The target was a CHRD domain-containing protein from Phanerochaete carnosa, possibly a single domain of it. Its site was a surface made mostly of strands, with a few loop residues, and the binder was a 119-residue nanobody.

Target sequence: MSHTAEGTIRAQGPNRFVANFIMPNGQLRSFVASIDPPTDNITTSTATLTWSDDNQLNGQDRYSGTLGADVTITLVRGPTMKGTLQEPVDPTQAIVGNGYWIIS

Starting nanobody: EVQLVESGGGLVQPGRSLTLSCAASGFTVSTALMGWYRQAPGKQRELVAAINGDTTNYADSVKGRFTISRDNAKNSIYLQMNSLRPEDTALYYCARHVYDRLGILKAVWGQGTQVTVSS

In silico complex, binder last:
Amino acid sequence: MSHTAEGTIRAQGPNRFVANFIMPNGQLRSFVASIDPPTDNITTSTATLTWSDDNQLNGQDRYSGTLGADVTITLVRGPTMKGTLQEPVDPTQAIVGNGYWIIS
Amino acid sequence: EVQLVESGGGLVQPGRSLTLSCAASGFTVSTALMGWYRQAPGKQRELVAAINGDTTNYADSVKGRFTISRDNAKNSIYLQMNSLRPEDTALYYCARHVYDRLGILKAVWGQGTQVTVSS
């Protein structure tokens, strides 16, 4: 079973991003993560989080991602984030990192 | 000064409709992530609907019945609530979502307007 939530991905300098989502149950969940190699070109106007089990949106995780016209972030524990970059990247660039979920 | 003023609540029979309004001041709603939350007695506050630019999203329990909208000229958001049920009874809050200095999204609330759905 797949669930979705809407939010944004925002650069916080070249080494860090925060993705913020409003969950279907009204909670605000944020994924705070590093970016390797560094780039501040990861900001979206909107982003969609997709997951299958709420346990995936808790604690620490790692990710791989692709920056192009869109950003796609795939967390090892299963969730994905997709959004359209405000400034498209050409040629496409791979990124990796680790982060953690915050419930606000 | 930022203010959010909800109105339009009341007592209605099941199956009827209400429109909630939220007038905002001190910021521009057209560029803000806005939402409606509700809190029933003894329960946690929950998201009902959110609007960010052209994107809307809804709690599963209200999809197809409730519609969030924005009027930029009046700096206001609305919640059209159709086919109301007793379980929709709650204090409804307008919210503005802001980023803190670490980039984490937080909600700032209005005072709320009571909606009661009862025979």

All structures and binding effects here were computed from modelled interfaces, and none was measured. Numbering runs sequentially along each chain, without an antibody scheme.

At the start, the nanobody's CDR3 loop supplied most of the interface. Its H97 lay against target I22 and L28, while Y99 hydrogen-bonded to target T8 and rested on R10. The backbone of binder L102 bonded to target R16, and those of G103 and L105 to target N20. Binder I104 and K106 met target I102 and S104, and framework Y37 and L47 met target G26 and I22. Each round edited the baseline, meaning the best design so far.

Round 1 combined R101->L, L102->E and I104->S, and the predicted grip was far looser than before. The variant could not be placed reliably on the target, so its contacts were unknown. Serine may have been a poor substitute for isoleucine against hydrophobic target I102, but the three replacements could not be separated.

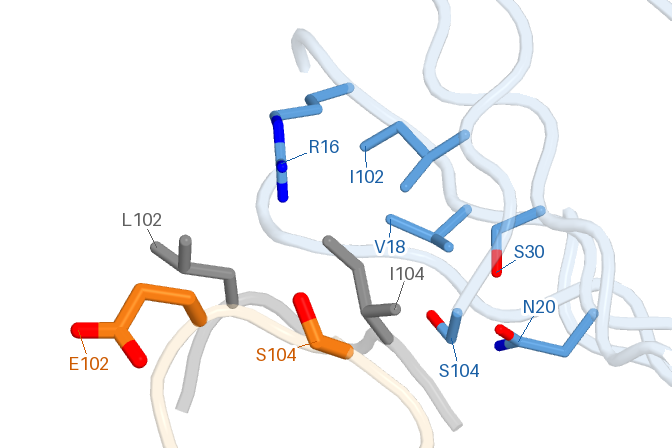
I104->S and L102->E are overlaid on the baseline pose near target R16, V18 and I102, with old side chains gray, new ones orange and target residues blue. Here and below, any dashes link polar atoms that lie close in one sampled model; the text follows the consensus of the predictions, so the two can differ.

In round 2, H97->I, K106->Q and A107->W had a strongly unfavorable predicted effect on binding. No dependable pose emerged. Binder H97 and, faintly, A107 had both touched target L28, so a branched isoleucine and a bulky tryptophan may have crowded that patch.

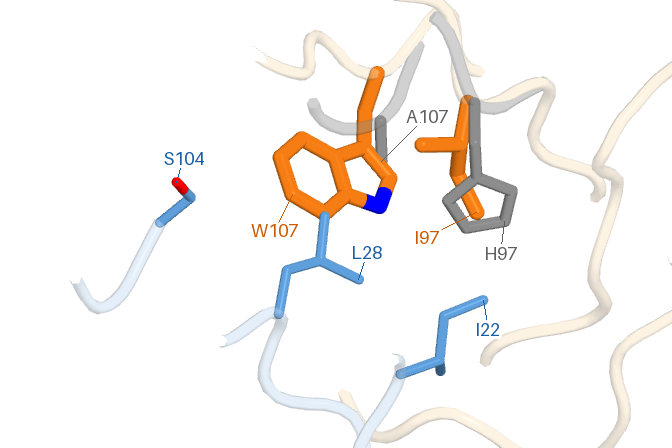
A107->W and H97->I are overlaid on the baseline pose beside target I22, L28 and S104.

Round 3 tried S30->G in the nanobody's CDR1, and the variant was predicted to bind about as well as the baseline. Neither residue made a lasting contact with the target, and serine stayed.

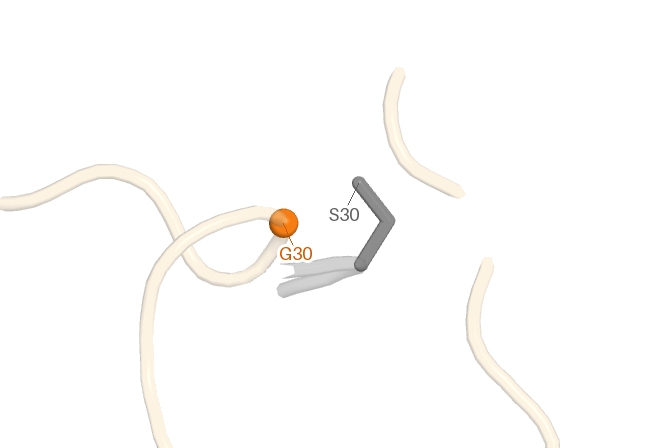
Binder S30->G is shown with no target residue close enough to draw.

With G103->Y in round 4, the modelled grip was looser. Tyrosine kept the backbone bond to target N20 and added contacts with Q12 and V18. Binder I104 gained target S30 and binder L105 gained target I22, while framework L47 lost I22. The ring may have shifted how the nanobody sat, at a cost that the new contacts did not repay.

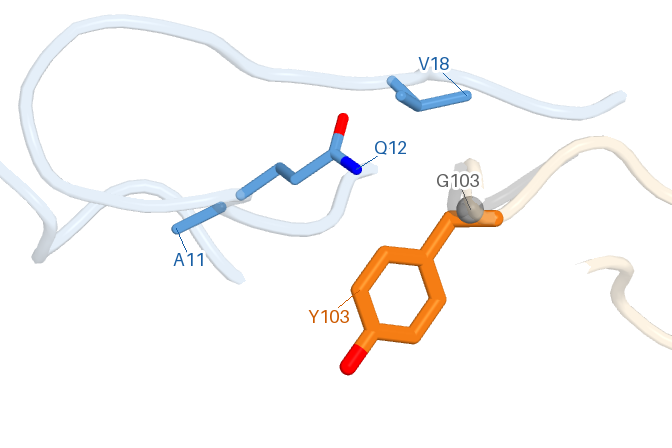
G103->Y is shown beside target A11, Q12 and V18.

Round 5's replacement, D54->G, had essentially no predicted effect on binding. This CDR2 position did not consistently reach the target with or without its acidic side chain, and the change was not kept.

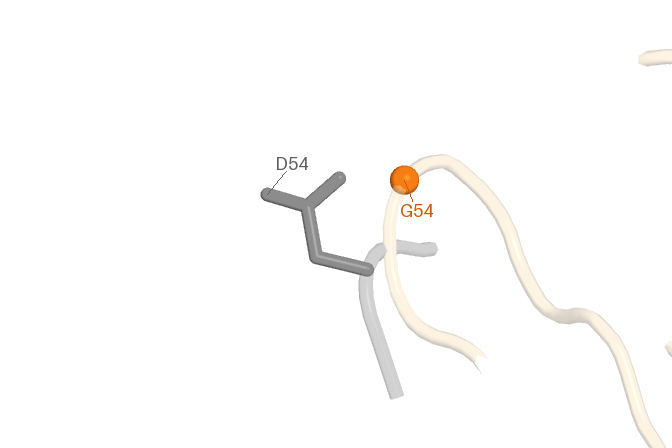
D54->G is shown with no target residue in drawing range.

Round 6 made L102->Q, G103->N and I104->A, giving a much weaker predicted binder than the baseline. This stretch had bonded through its backbone to target R16 and N20, but the variant had no trustworthy placement. Side chains influence backbone shape, so replacing them may have disturbed those bonds, and alanine offered less surface to target I102.

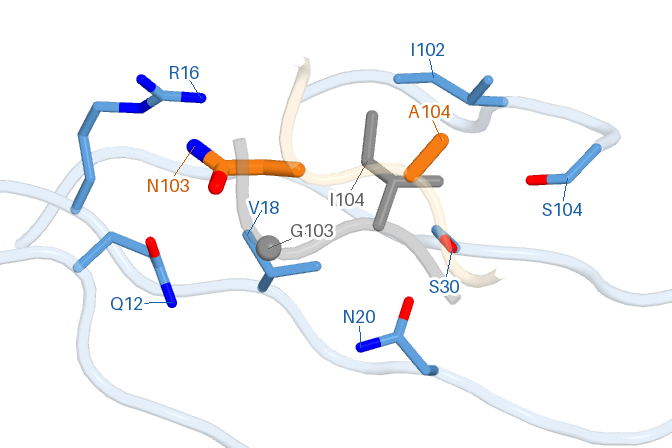
G103->N and I104->A are shown near target R16, V18, N20 and I102.

Round 7 introduced A59->Y, Y99->E and L105->H, and the expected grip loosened sharply, leaving the pose uncertain. Binder A59 had made no regular contact, whereas Y99 had engaged target T8 and R10, and L105 had engaged target N20. Glutamate might seem a natural partner for arginine, but it lacks the ring that had rested on target R10.

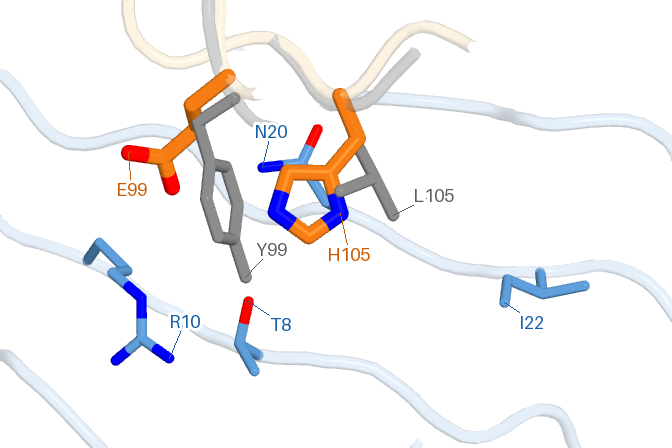
L105->H and Y99->E are shown with target T8, R10, N20 and I22.

For Y99->E, G103->I and L105->Y in round 8, the computed effect on binding was highly unfavorable. Again no reliable complex formed in the model. Both binder residues bonded to target N20 had grown larger while the ring at 99 disappeared, and any of these changes could have been responsible.

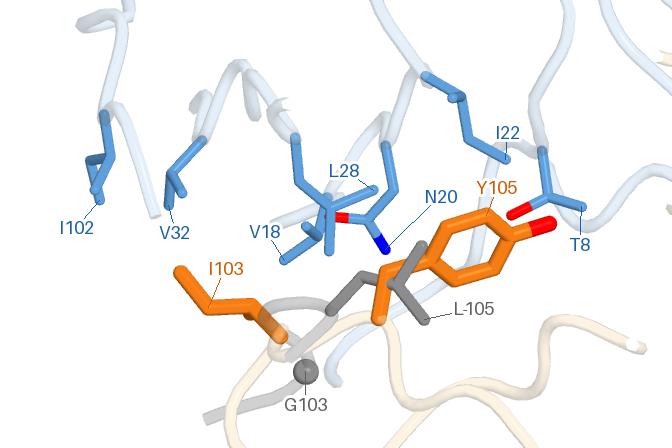
L105->Y and G103->I are shown near target V18, N20, I22 and L28.

The R101->S variant of round 9 was predicted to be about as good a binder as the baseline. Arginine had only grazed target Q12, whereas serine formed a backbone hydrogen bond to it. The extra bond brought no clear benefit, perhaps because it merely replaced one to water. The starting design remained the baseline.

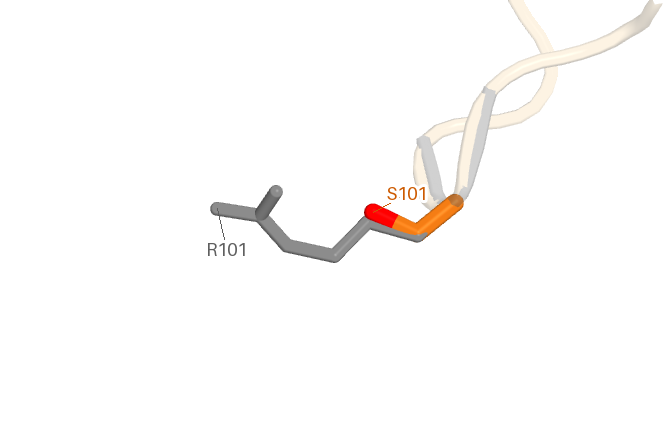
R101->S is shown without any target residue drawn.

Round 10 brought together L33->W, H97->M and K106->N, and the predicted grip was tighter than before. In CDR1, leucine had just reached target I22, while the broad tryptophan ring covered G7, T8 and I22. Because glycine has no side chain, target G7 plausibly left room for a ring to lie against the strand.

Binder M97 kept histidine's partners, target I22 and L28. Binder N106 only brushed target L28 and S104, where lysine had pressed against S104, and the neighboring L105 gained a backbone bond to target S104. No single replacement could be credited, and all three entered the new baseline.

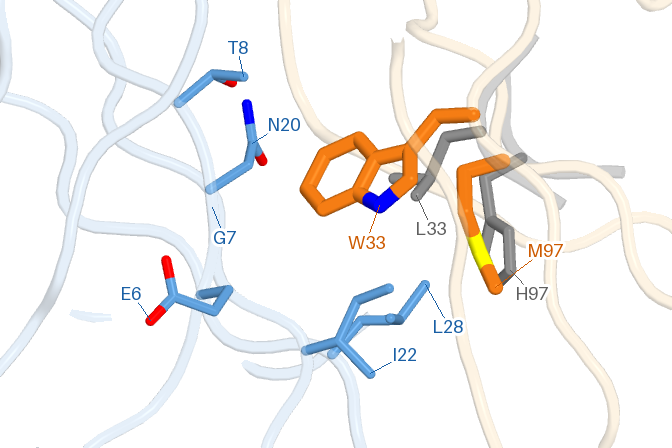
L33->W and H97->M are shown with target G7, T8, I22 and L28.

In round 11, Y99->R, G103->A and A107->V were predicted to be very unfavorable for binding, and no convincing pose was found. Binder Y99 had bonded to target T8 and leaned on R10 and N20. Arginine there may have been repelled by target R10, although the added bulk at 103 and 107 could also have mattered.

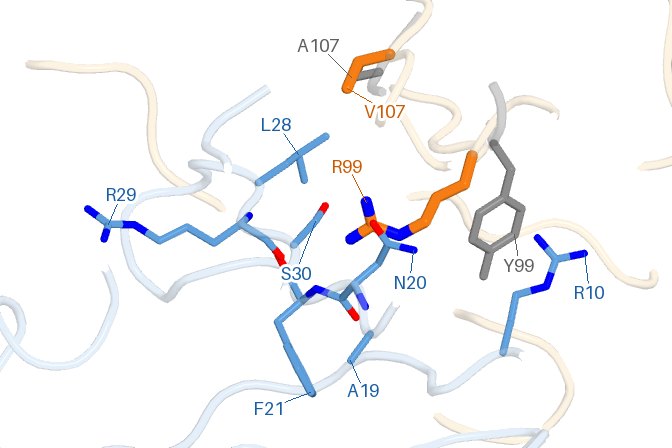
Y99->R and A107->V are overlaid on the baseline pose near target R10, N20 and L28.

Round 12 tested I104->H alone, and the variant was expected to bind far more weakly than the baseline. Isoleucine had sat against target I102, and this one replacement left the model unable to settle on a pose. A polar ring probably suited that hydrophobic neighbor less well than a branched hydrocarbon did.

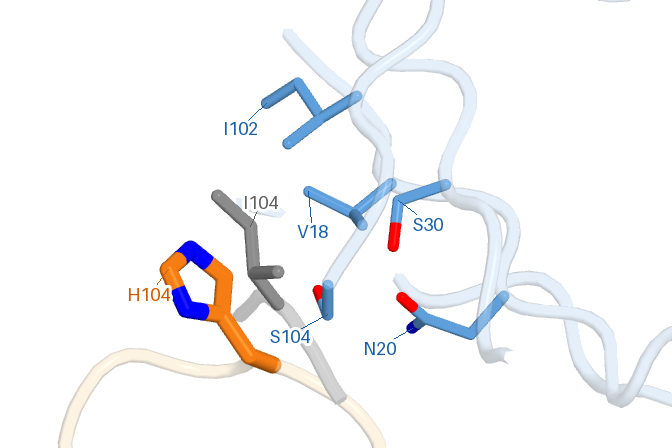
I104->H is shown among target V18, N20, S30, I102 and S104.

Round 13 repeated binder S30->G on the newer baseline, and the modelled grip was neither appreciably tighter nor looser. The position still had no stable partner on the target, and serine was retained.

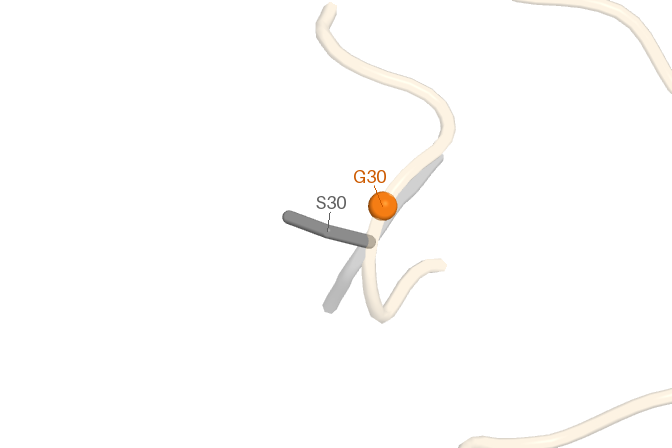
Binder S30->G appears with no target residue near enough to show.

Round 14 made M97->H, restoring the original residue, and the predicted effect on binding was strongly favorable. Both side chains lay against target I22 and L28, so the contacts did not explain the difference, though the rigid ring may have fitted better than flexible methionine. Round 10 had apparently improved in spite of M97, which shows how a helpful combination can hide a costly member. The baseline now carried W33, H97 and N106.

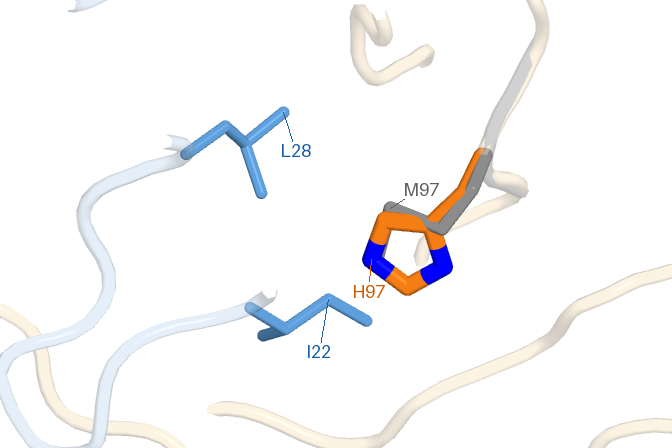
M97->H is shown against target I22 and L28.

With L102->Y, round 15 gave a predicted binder roughly equal to the baseline. The backbone bond to target R16 gave way to glancing contacts with Q12 and V18, suggesting that this bond was dispensable. Leucine stayed.

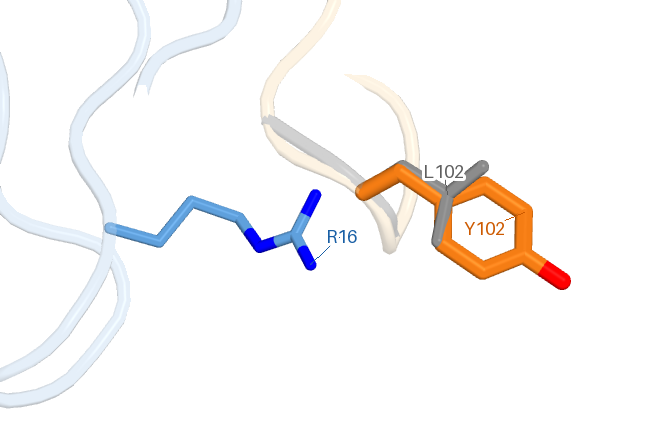
L102->Y is shown beside target R16.

Round 16 combined T31->S, N57->K and R101->E, and the computed grip was much looser. The contacts did not account for it: binder position 31 still had no regular partner, 57 still lay against target E6, and 101 still skimmed target Q12. Even a lysine beside a glutamate, normally an attractive pairing, did not rescue the combination.

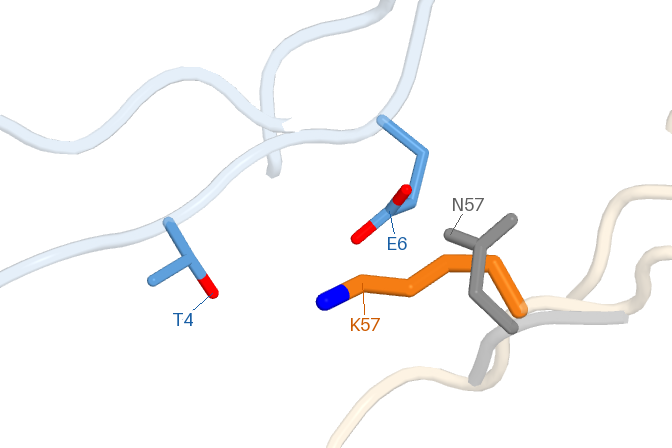
N57->K is shown with target T4 and E6.

In round 17, G103->V, I104->L and A107->K had a severely unfavorable predicted effect, with no secure pose. Binder G103 had bonded to target N20, I104 had lightly touched a patch including target V18, V32 and I102, and A107 had grazed target L28. Branched valine may have strained the backbone at 103, but its effect was not isolated.

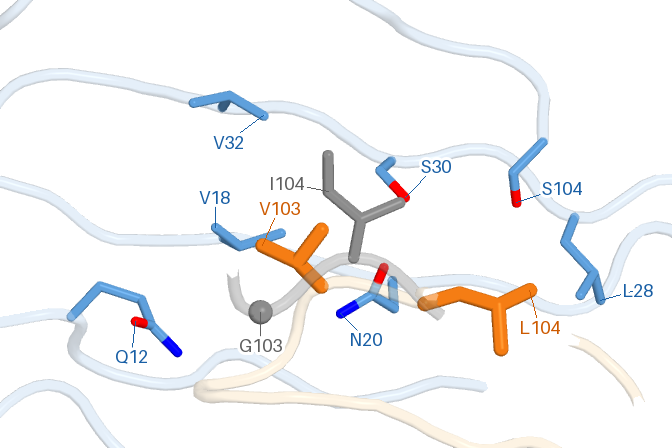
I104->L and G103->V are overlaid on the baseline pose near target Q12, V18, N20 and V32.

Round 18 made N57->S, I104->L and L105->F, and the variant was predicted to be far weaker than the baseline. Its placement was unresolved. Binder N57 had met target E6, while L105 had bonded to target N20 and S104 and nestled against N20 and L28. Positions 104 and 105 stayed hydrophobic, so shape may have mattered there, although shortening residue 57 could have contributed.

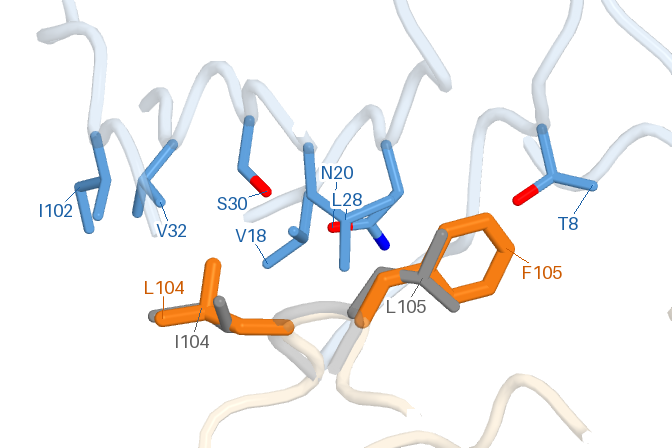
L105->F and I104->L are shown near target V18, N20, L28 and I102.

The best design overall came from round 14 and differed from the start only by L33->W and K106->N. It had a confidently modelled interface and was predicted to bind far better than the starting nanobody.

Final nanobody: EVQLVESGGGLVQPGRSLTLSCAASGFTVSTAWMGWYRQAPGKQRELVAAINGDTTNYADSVKGRFTISRDNAKNSIYLQMNSLRPEDTALYYCARHVYDRLGILNAVWGQGTQVTVSS

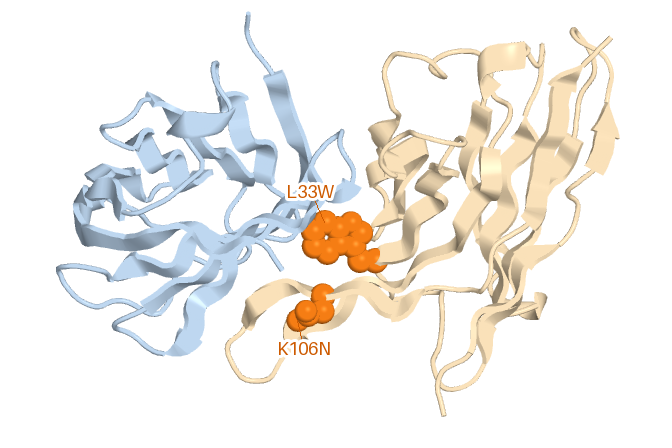
The whole final complex is shown with the target pale blue, the binder pale orange, and the side chains from L33->W and K106->N as orange spheres.

Against this target, the predictions favored a CDR3 whose backbone bonded to target N20 through G103 and L105, and to target S104 through L105. Single replacements supported glycine over tyrosine at binder 103, isoleucine over histidine at 104, and histidine over methionine at 97, facing target I22 and L28. A large aromatic at binder 33, covering target G7, T8 and I22, was favored together with the small, polar N106, though their shares were never separated.

The favored interface also kept binder L105 and Y99, the latter offering a hydrogen bond to target T8 and a ring against R10, but both were changed only in combinations. Around this core, framework Y37 and L47 flanked target I22, with L47 also bonding backbone to backbone with target P24, while CDR2 residues T55 and N57 met target T46 and E6. The single replacements at binder 30, 54, 101 and 102 made little difference. The predictions argued against bulk at 103, a polar ring at 104, and replacing several residues at once when any of them lay between 103 and 105.